# Designing a minibinder for a DUF1795 domain-containing protein from Nocardioides

Target sequence: MPAGWEVHDRPAEGALLVVREPAGADPPAFRANLVVTAVPVGGLSFRDWQAGSDEILARALEDYLLVDLERLSVGGRPGGRRLAHHAGPRGEALTLEQWVTLVDGVGHTLTATVATGRYDELADLLATAAASWRPDPLGGTGAR

Starting binder: ISEKIFLKMLKQILLTIMLIFMYGADDDDDDDMDKDVLDEIKKKIKEIYKELEEELKNEKFFYDD

Co-folded model of the target and the binder:
């Protein structure tokens, strides 16, 4: 995870971790954050899991625009990356980047969100955090 | 079975969105703003859940694959 960011271990039921950029002396209007979740998806294929996820995101997020989908290795396993734009609750322009992998019927997701104007400056930091991320093999069931 | 999995995915994604907005919108010392944002997010989540529940009753949702 990014060095010096705030760590919130299991901040809510179903959320394994939230990591948030430090406020500093002059905090940004939207503080970049990373959210780790795990969801049991049974026998659902990776493709169907991601198709269903994108449908929900498009309905739940205002002005959702899918920018990129990519297959890549996540935590040493087959996985995927999503890049999208959407509007925040105050009309902010936000960029969402997700890294996903399916392990033994559990879908693991790392979700990064930043202000869109800051994505170019943060992109390498987010990619580094994702490359170091090792999803818990048991997901939410083993995290307690 | 498929219905149960989709509801789990829905709840988890809506939780993720709630956390993103809460942790992104943190103002310095004003807890009242966090509560107002949380209430708006909860209202939107309830509306989305209700809409998808109606689609499940009509059995159309599981044939979009």
């Amino acid at each position: 995870m990014p060095a010096g960011w705030e760590v919130h271990d299991r901040p809510a039921e179903g959320a394994l971790l939230v990591v948030r950029e430090p406020a500093g002396a002059d905090p940004p209007a939207f503080r970049a954050n990373l959210v780790v979740t795990a969801v049991p998806v049974g026998g659902l294929s990776f493709r169907d899991w991601q198709a269903g996820s994108d449908e929900i995101l498009a309905r739940a997020l205002e002005d959702y625009l899918l920018v990129d989908l990519e297959r890549l290795s996540v935590g040493g396993r087959p996985g995927g990356r999503r890049l999208a734009h959407h509007a925040g609750p105050r009309g902010e322009a936000l960029t969402l980047e997700q890294w996903v992998t399916l392990v033994d019927g559990v879908g693991h997701t790392l979700t990064a969100t930043v202000a869109t104007g800051r994505y170019d400056e943060l992109a390498d930091l987010l990619a580094t955090a994702a490359a170091s991320w090792r999803p818990d093999p048991l997901g939410g069931t083993g995290a307690r | 079975i498929s219905e149960k999995i989709f509801l789990k995915m829905l709840k988890q994604i809506l939780l993720t969105i709630m956390l993103i907005f809460m942790y992104g919108a943190d103002d310095d010392d004003d807890d009242d703003m966090d509560k107002d944002v949380l209430d708006e997010i909860k209202k939107k989540i309830k509306e989305i859940y209700k809409e998808l529940e109606e689609e499940l009753k009509n059995e159309k949702f599981f044939y979009d694959d």

All structures and binding outcomes here are computed predictions, and none comes from an experiment.

## I1M/I5V/L52M

Does I1M/I5V/L52M favor binding or disfavor it? The prediction favors it, and this becomes the current lead. At the binder's N-terminus, M1 reaches target L44, which I1 does not, and V5 adds L44 to the existing contact with target V41. In helix 2, M52 keeps target R59 and gains I56. Broader hydrophobic packing may explain the gain, though no replacement is tested alone.

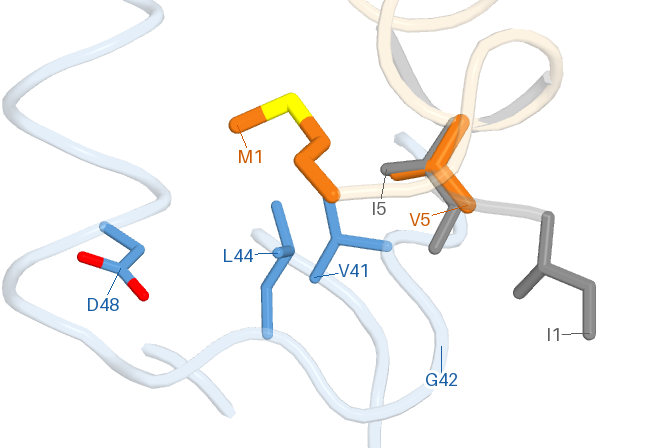
I5V and I1M near target V41 and L44, with old side chains gray, new ones orange and target residues blue. Here and below, any dashes link polar atoms that lie close in one sampled model; the text goes by what most predictions agree on, which may be fewer bonds.

## K8R/F21Y/D29S

Does K8R/F21Y/D29S compromise recognition of the target? No, predicted recognition is unaffected, and the lead stays. In helix 1, R8 turns a glancing contact with target V39 and P40 into packing and a hydrogen bond to the P40 backbone. Y21 keeps target H86 and P89 but loses G88, while loop position 29 stays unengaged.

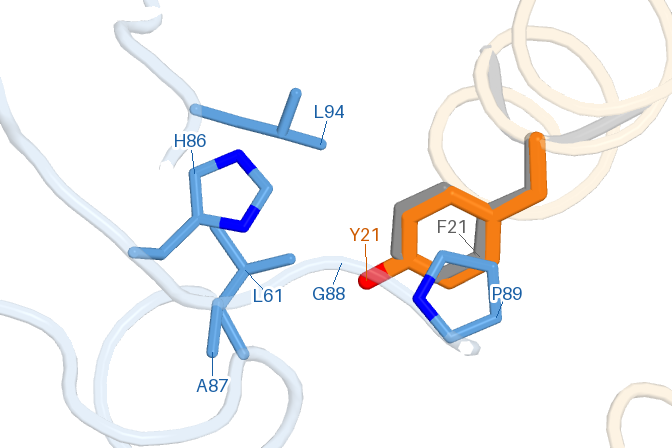
F21Y beside target H86, G88 and P89.

## L15W/Y23D/M52P

Which way does affinity move with L15W/Y23D/M52P? Sharply downward in the prediction, with no reliable bound arrangement. The lead's L15 touches target G14, its Y23 lies against target H8, V18, R20 and N33, and its M52 covers target I56 and R59. Aspartate removes a broad aromatic surface, proline may break helix 2, and tryptophan adds bulk. Any could contribute.

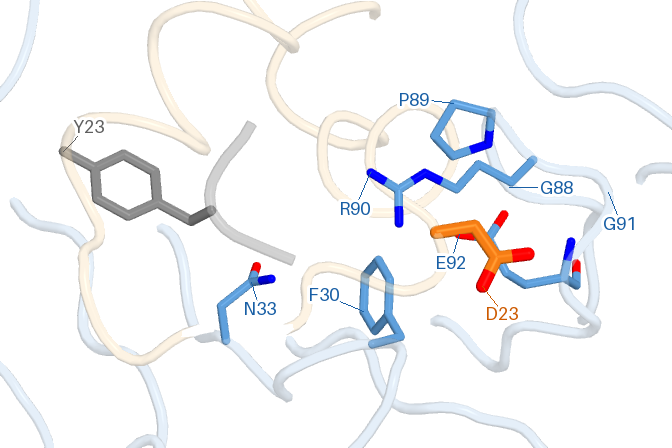
Y23D laid onto the earlier design's pose, with target F30, N33, P89 and R90.

## F6L/L15M/F21L

Does F6L/L15M/F21L outperform the current lead? No, they are predicted to perform alike. These helix 1 replacements give up some packing: L6 loses target I56, M15 trades target G14 for A12, and L21 retains only target P89. Neither aromatic ring appears essential.

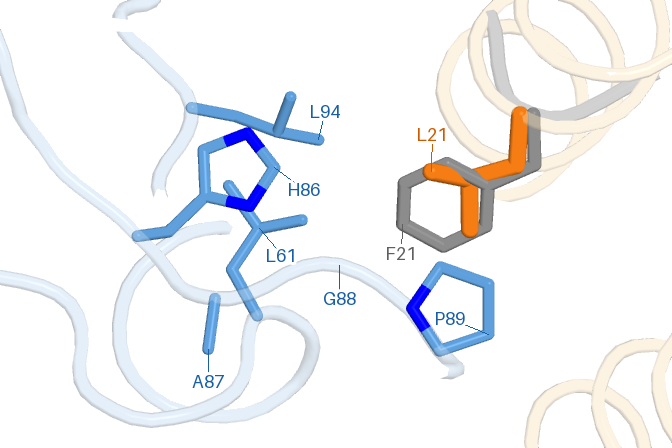
F21L near target H86, G88 and P89.

## D27Q/D31A/I48V

Does D27Q/D31A/I48V gain or lose affinity? Neither; computed affinity is conserved, so the lead is unchanged. Q27, in the binder's loop, makes a new hydrogen bond to the backbone of target A29, and position 31 remains free of steady contacts. In helix 2, V48 meets target A60 just as I48 does.

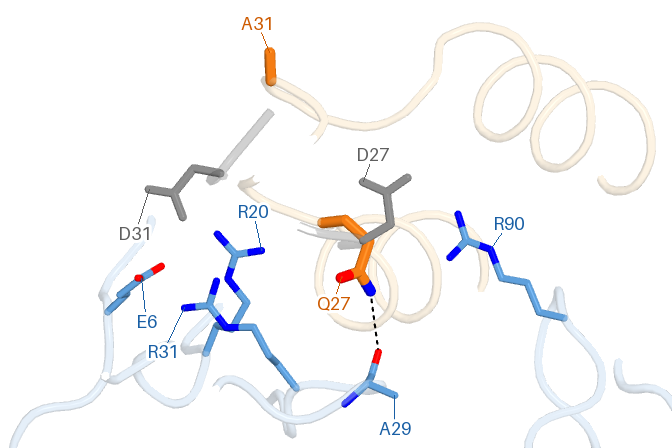
D27Q and D31A with target R20, A29 and R31.

## I20T

Is I20T a stronger binder? No, it is expected to bind about as well. Threonine keeps this helix 1 position's packing on target T113 and its hydrogen bond to target N33. That bond uses the binder's backbone, which may be why a smaller, more polar side chain serves.

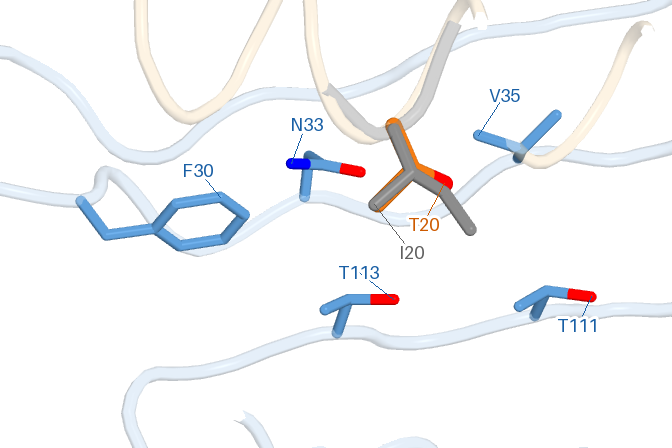
I20T beside target N33 and T113.

## M9I/V37T

Does M9I/V37T favor binding or disfavor it? Neither, the prediction suggests. In helix 1, I9 holds target V41 and W49 but misses G52, and binder V5 loses target L44. In helix 2, T37 only grazes target R90, as valine does.

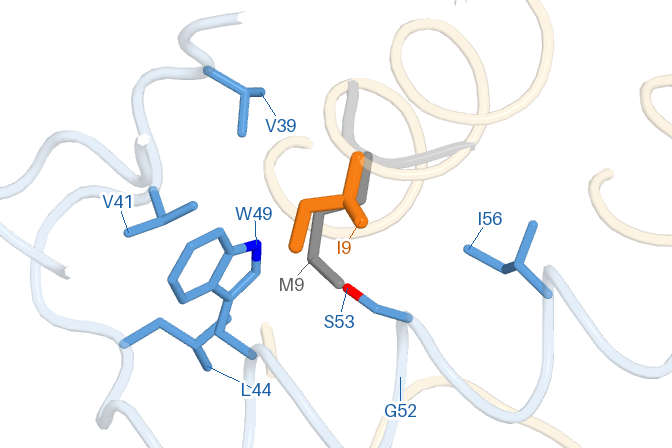
M9I near target V41, W49 and G52.

## G24P

Does G24P compromise recognition? Yes, predicted recognition suffers. Glycine ends helix 1 with a backbone-to-backbone hydrogen bond to target R31; proline loses it and touches target H8 instead. Binder Y23 also loses its backbone bond to target R20, and binder F21 shifts from target H86 toward F30 and L94. Proline's rigid ring and missing amide hydrogen probably disturb this close backbone fit.

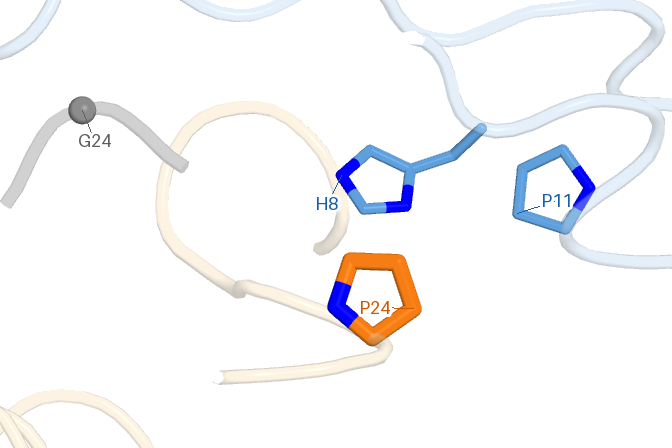
G24P with target H8 and P11, the old binder laid onto the new pose.

## F61Y

Where does affinity go with F61Y? By the computation, it stays put. In the binder's tail, F61 only brushes target E55 and R59, and Y61 has no lasting contact, so there seems little to lose.

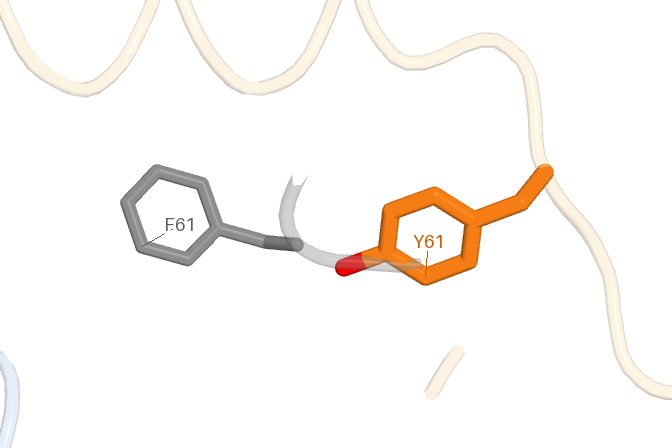
F61Y, the old binder laid onto the new pose, with no target residue close enough to draw.

## L15F

Does L15F outperform the current lead? No, their predicted performance is similar. The ring extends contact from target G14 across the loop from A12 to A15. Meanwhile binder T16 loses target T111, binder L19 loses target V35, and binder A25 loses its backbone bond to target R90, perhaps cancelling the benefit.

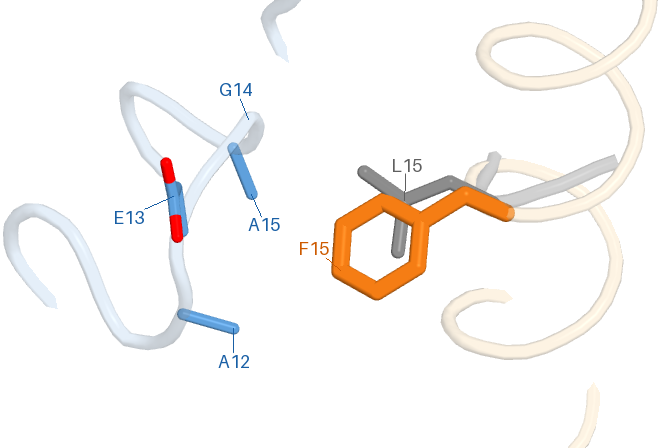
L15F beside target A12, E13, G14 and A15.

## M9L

Does M9L gain or lose affinity? Neither, as modelled. Leucine keeps target W49 and G52 and exchanges V41 for I56. Together with the isoleucine variant, this suggests that the patch accepts several medium-sized hydrophobic side chains.

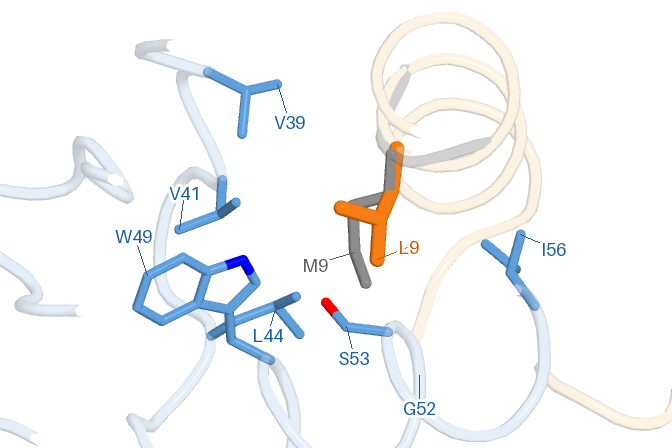
M9L among target V41, W49, G52 and I56.

## M9F/L19A/I20L

Is M9F/L19A/I20L a stronger binder? No, it is predicted to be far weaker, and no dependable pose emerges. All three sit on helix 1. Phenylalanine may crowd the space M9 fills at target V41, W49 and G52, while alanine may leave a gap where L19 meets target V18 and V35. Leucine also changes the shape facing target T113. This step cannot separate their effects.

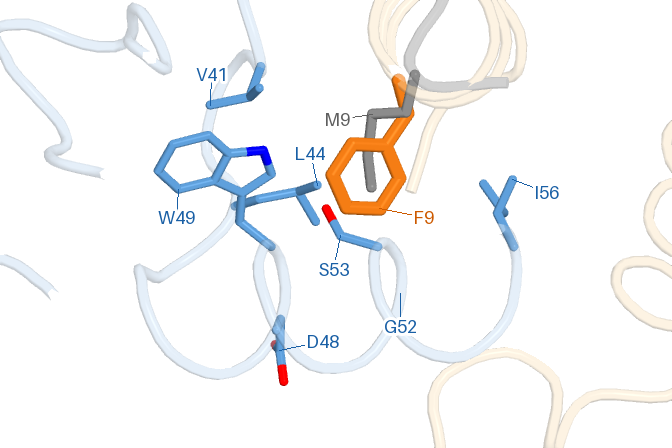
M9F with target V41, W49, G52 and I56.

## L10I/L15F/I20M

Does L10I/L15F/I20M favor binding or disfavor it? Neither, judging by the prediction. I10 keeps target I56, and F15 again spreads over target A12 to A15. M20 retains target N33 and T113 and reaches L61 and L96, while binder A25 loses its bond to target R90. The wider hydrophobic contact is not enough to change the lead.

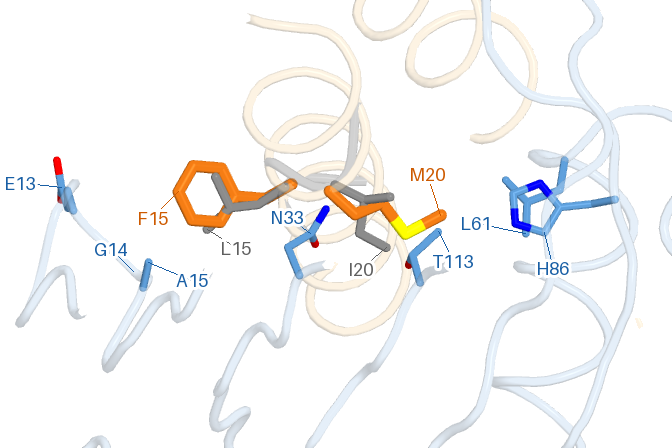
I20M and L15F with target G14, N33, L61 and T113.

## M52F

Does M52F compromise recognition? No, computed recognition holds. The ring rests against target I56 and R59 as methionine does, so this helix 2 position seems to have room for bulk without profiting from it.

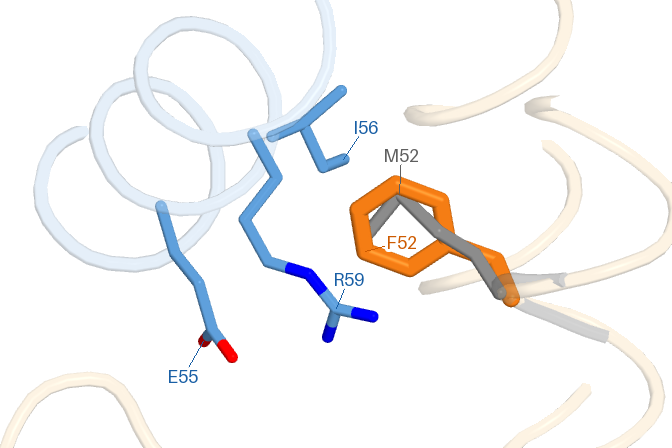
M52F beside target I56 and R59.

## M1Y/L19F

Which way does affinity move with M1Y/L19F? Downward, in the prediction. Y1 only skims target L44, where methionine packs. F19 keeps target V18 but leaves V35 for P11, A12 and A15. Either ring may fit less well than the aliphatic side chain it replaces.

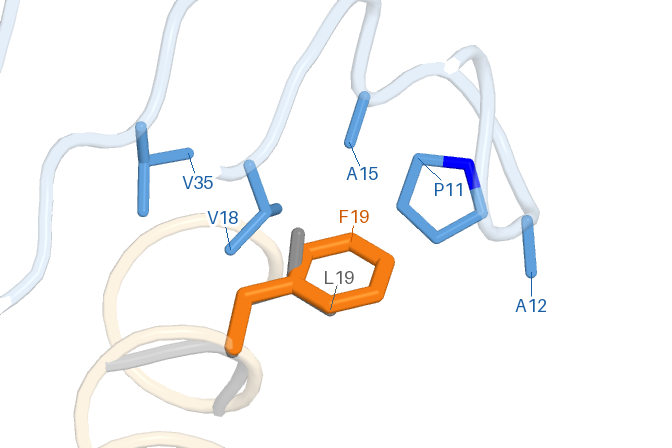
L19F among target P11, A12, A15, V18 and V35.

## A25Y/E47K

Does A25Y/E47K outperform the current lead? Yes, it is predicted to, and it takes over as lead. Just past helix 1, alanine offers only a backbone bond to target R90. Tyrosine instead nestles against target F30, P89, R90 and E92 and hydrogen bonds to E92, although binder F21 loses target G88. Position 47, in helix 2, has no steady contact either way. The tyrosine is the likelier cause, but the charge reversal may matter too.

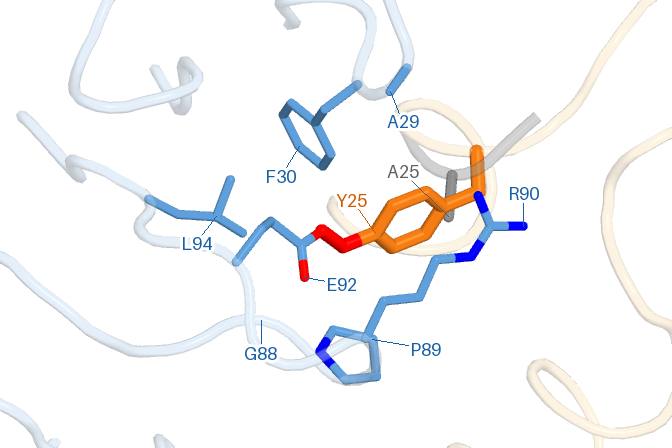
A25Y among target F30, P89, R90 and E92.

## I13V

Does I13V gain or lose affinity? Neither; expected affinity is conserved. The shorter side chain in helix 1 loses target S53 but keeps I56 and L57, and binder F21 picks up target L61. The hydrophobic contacts seem sufficient here.

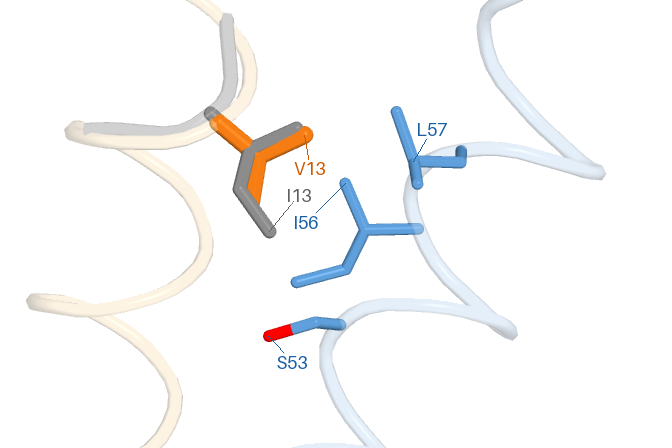
I13V beside target S53, I56 and L57.

## L19V/Y23F

Is L19V/Y23F a stronger binder? No, its predicted binding is much the same. V19 still meets target V35, and F23 preserves tyrosine's packing and its backbone bond to target R20, so the hydroxyl looks dispensable. Binder D26 gains a salt bridge to target R20, without a net advantage.

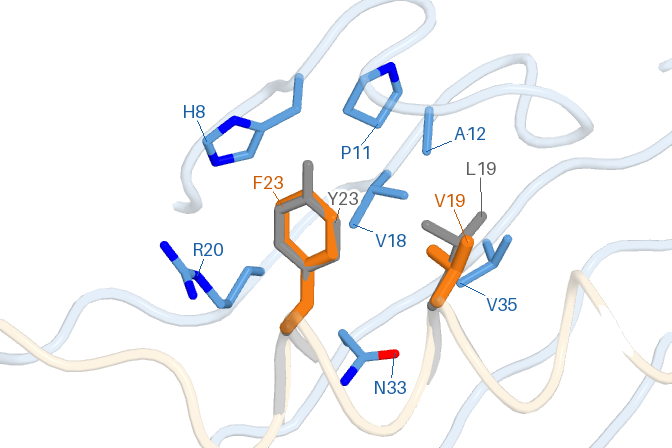
Y23F and L19V with target H8, V18, R20, N33 and V35.

## I48V

Does I48V favor binding or disfavor it? The prediction favors it, and it is carried forward. Both side chains pack against target A60 from helix 2, so the contacts do not explain the gain. The same replacement makes no net difference alongside D27Q/D31A on an earlier lead, so its benefit may depend on context.

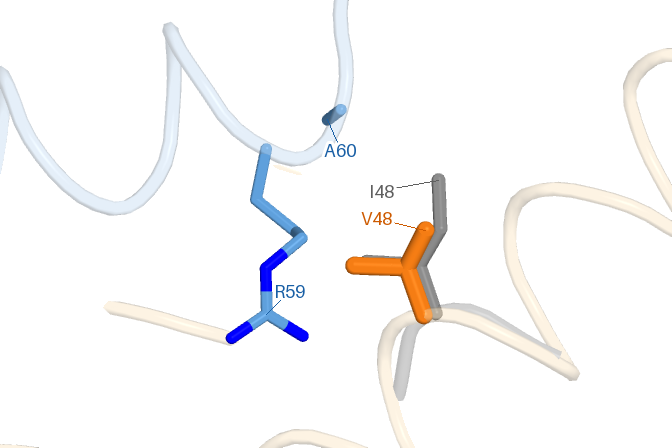
I48V beside target R59 and A60.

## What this target wants from a binder

The best design carries I1M/I5V/A25Y/E47K/I48V/L52M and is predicted to bind far better than the start, with a confidently modelled interface.

Final binder: MSEKVFLKMLKQILLTIMLIFMYGYDDDDDDDMDKDVLDEIKKKIKKVYKEMEEELKNEKFFYDD

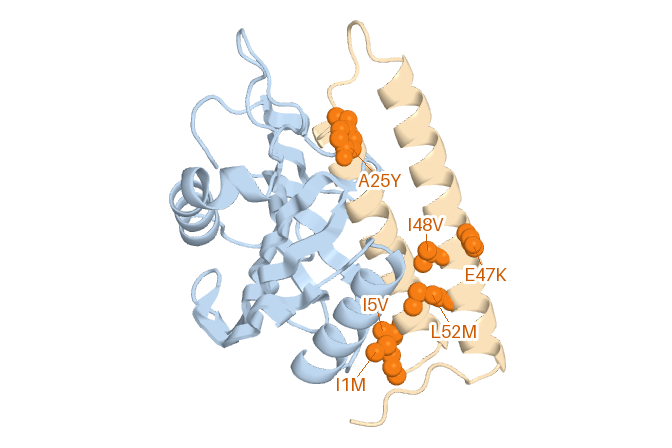
The final complex, target pale blue and binder pale orange, with side chains that differ from the start as orange spheres.

The predictions favor a largely hydrophobic face on binder helix 1. M1 and V5 cover target L44 and V41, position 9 takes methionine, leucine or isoleucine against target W49, and position 13 takes isoleucine or valine against target I56 and L57. Leucine or valine suits position 19 at target V35. Binder Q12 and T16 also contact the target but remain untested, while positions 15, 20 and 21 tolerate some variety.

At the end of that helix, the predictions favor an aromatic ring at binder position 23, glycine at 24 and tyrosine at 25, with backbone hydrogen bonds to target N33, R20 and R31. On helix 2, they favor valine at 48 against target A60 and methionine or phenylalanine at 52 against target I56 and R59. Binder D26, D34, K44 and E55 add modelled salt bridges to target R31, R90, E62 and R59, respectively.

The clearest thing to avoid is proline at binder position 24. L15W/Y23D/M52P, M9F/L19A/I20L and M1Y/L19F are also disfavored, though only as combinations. Extra contacts alone often leave predicted binding unchanged.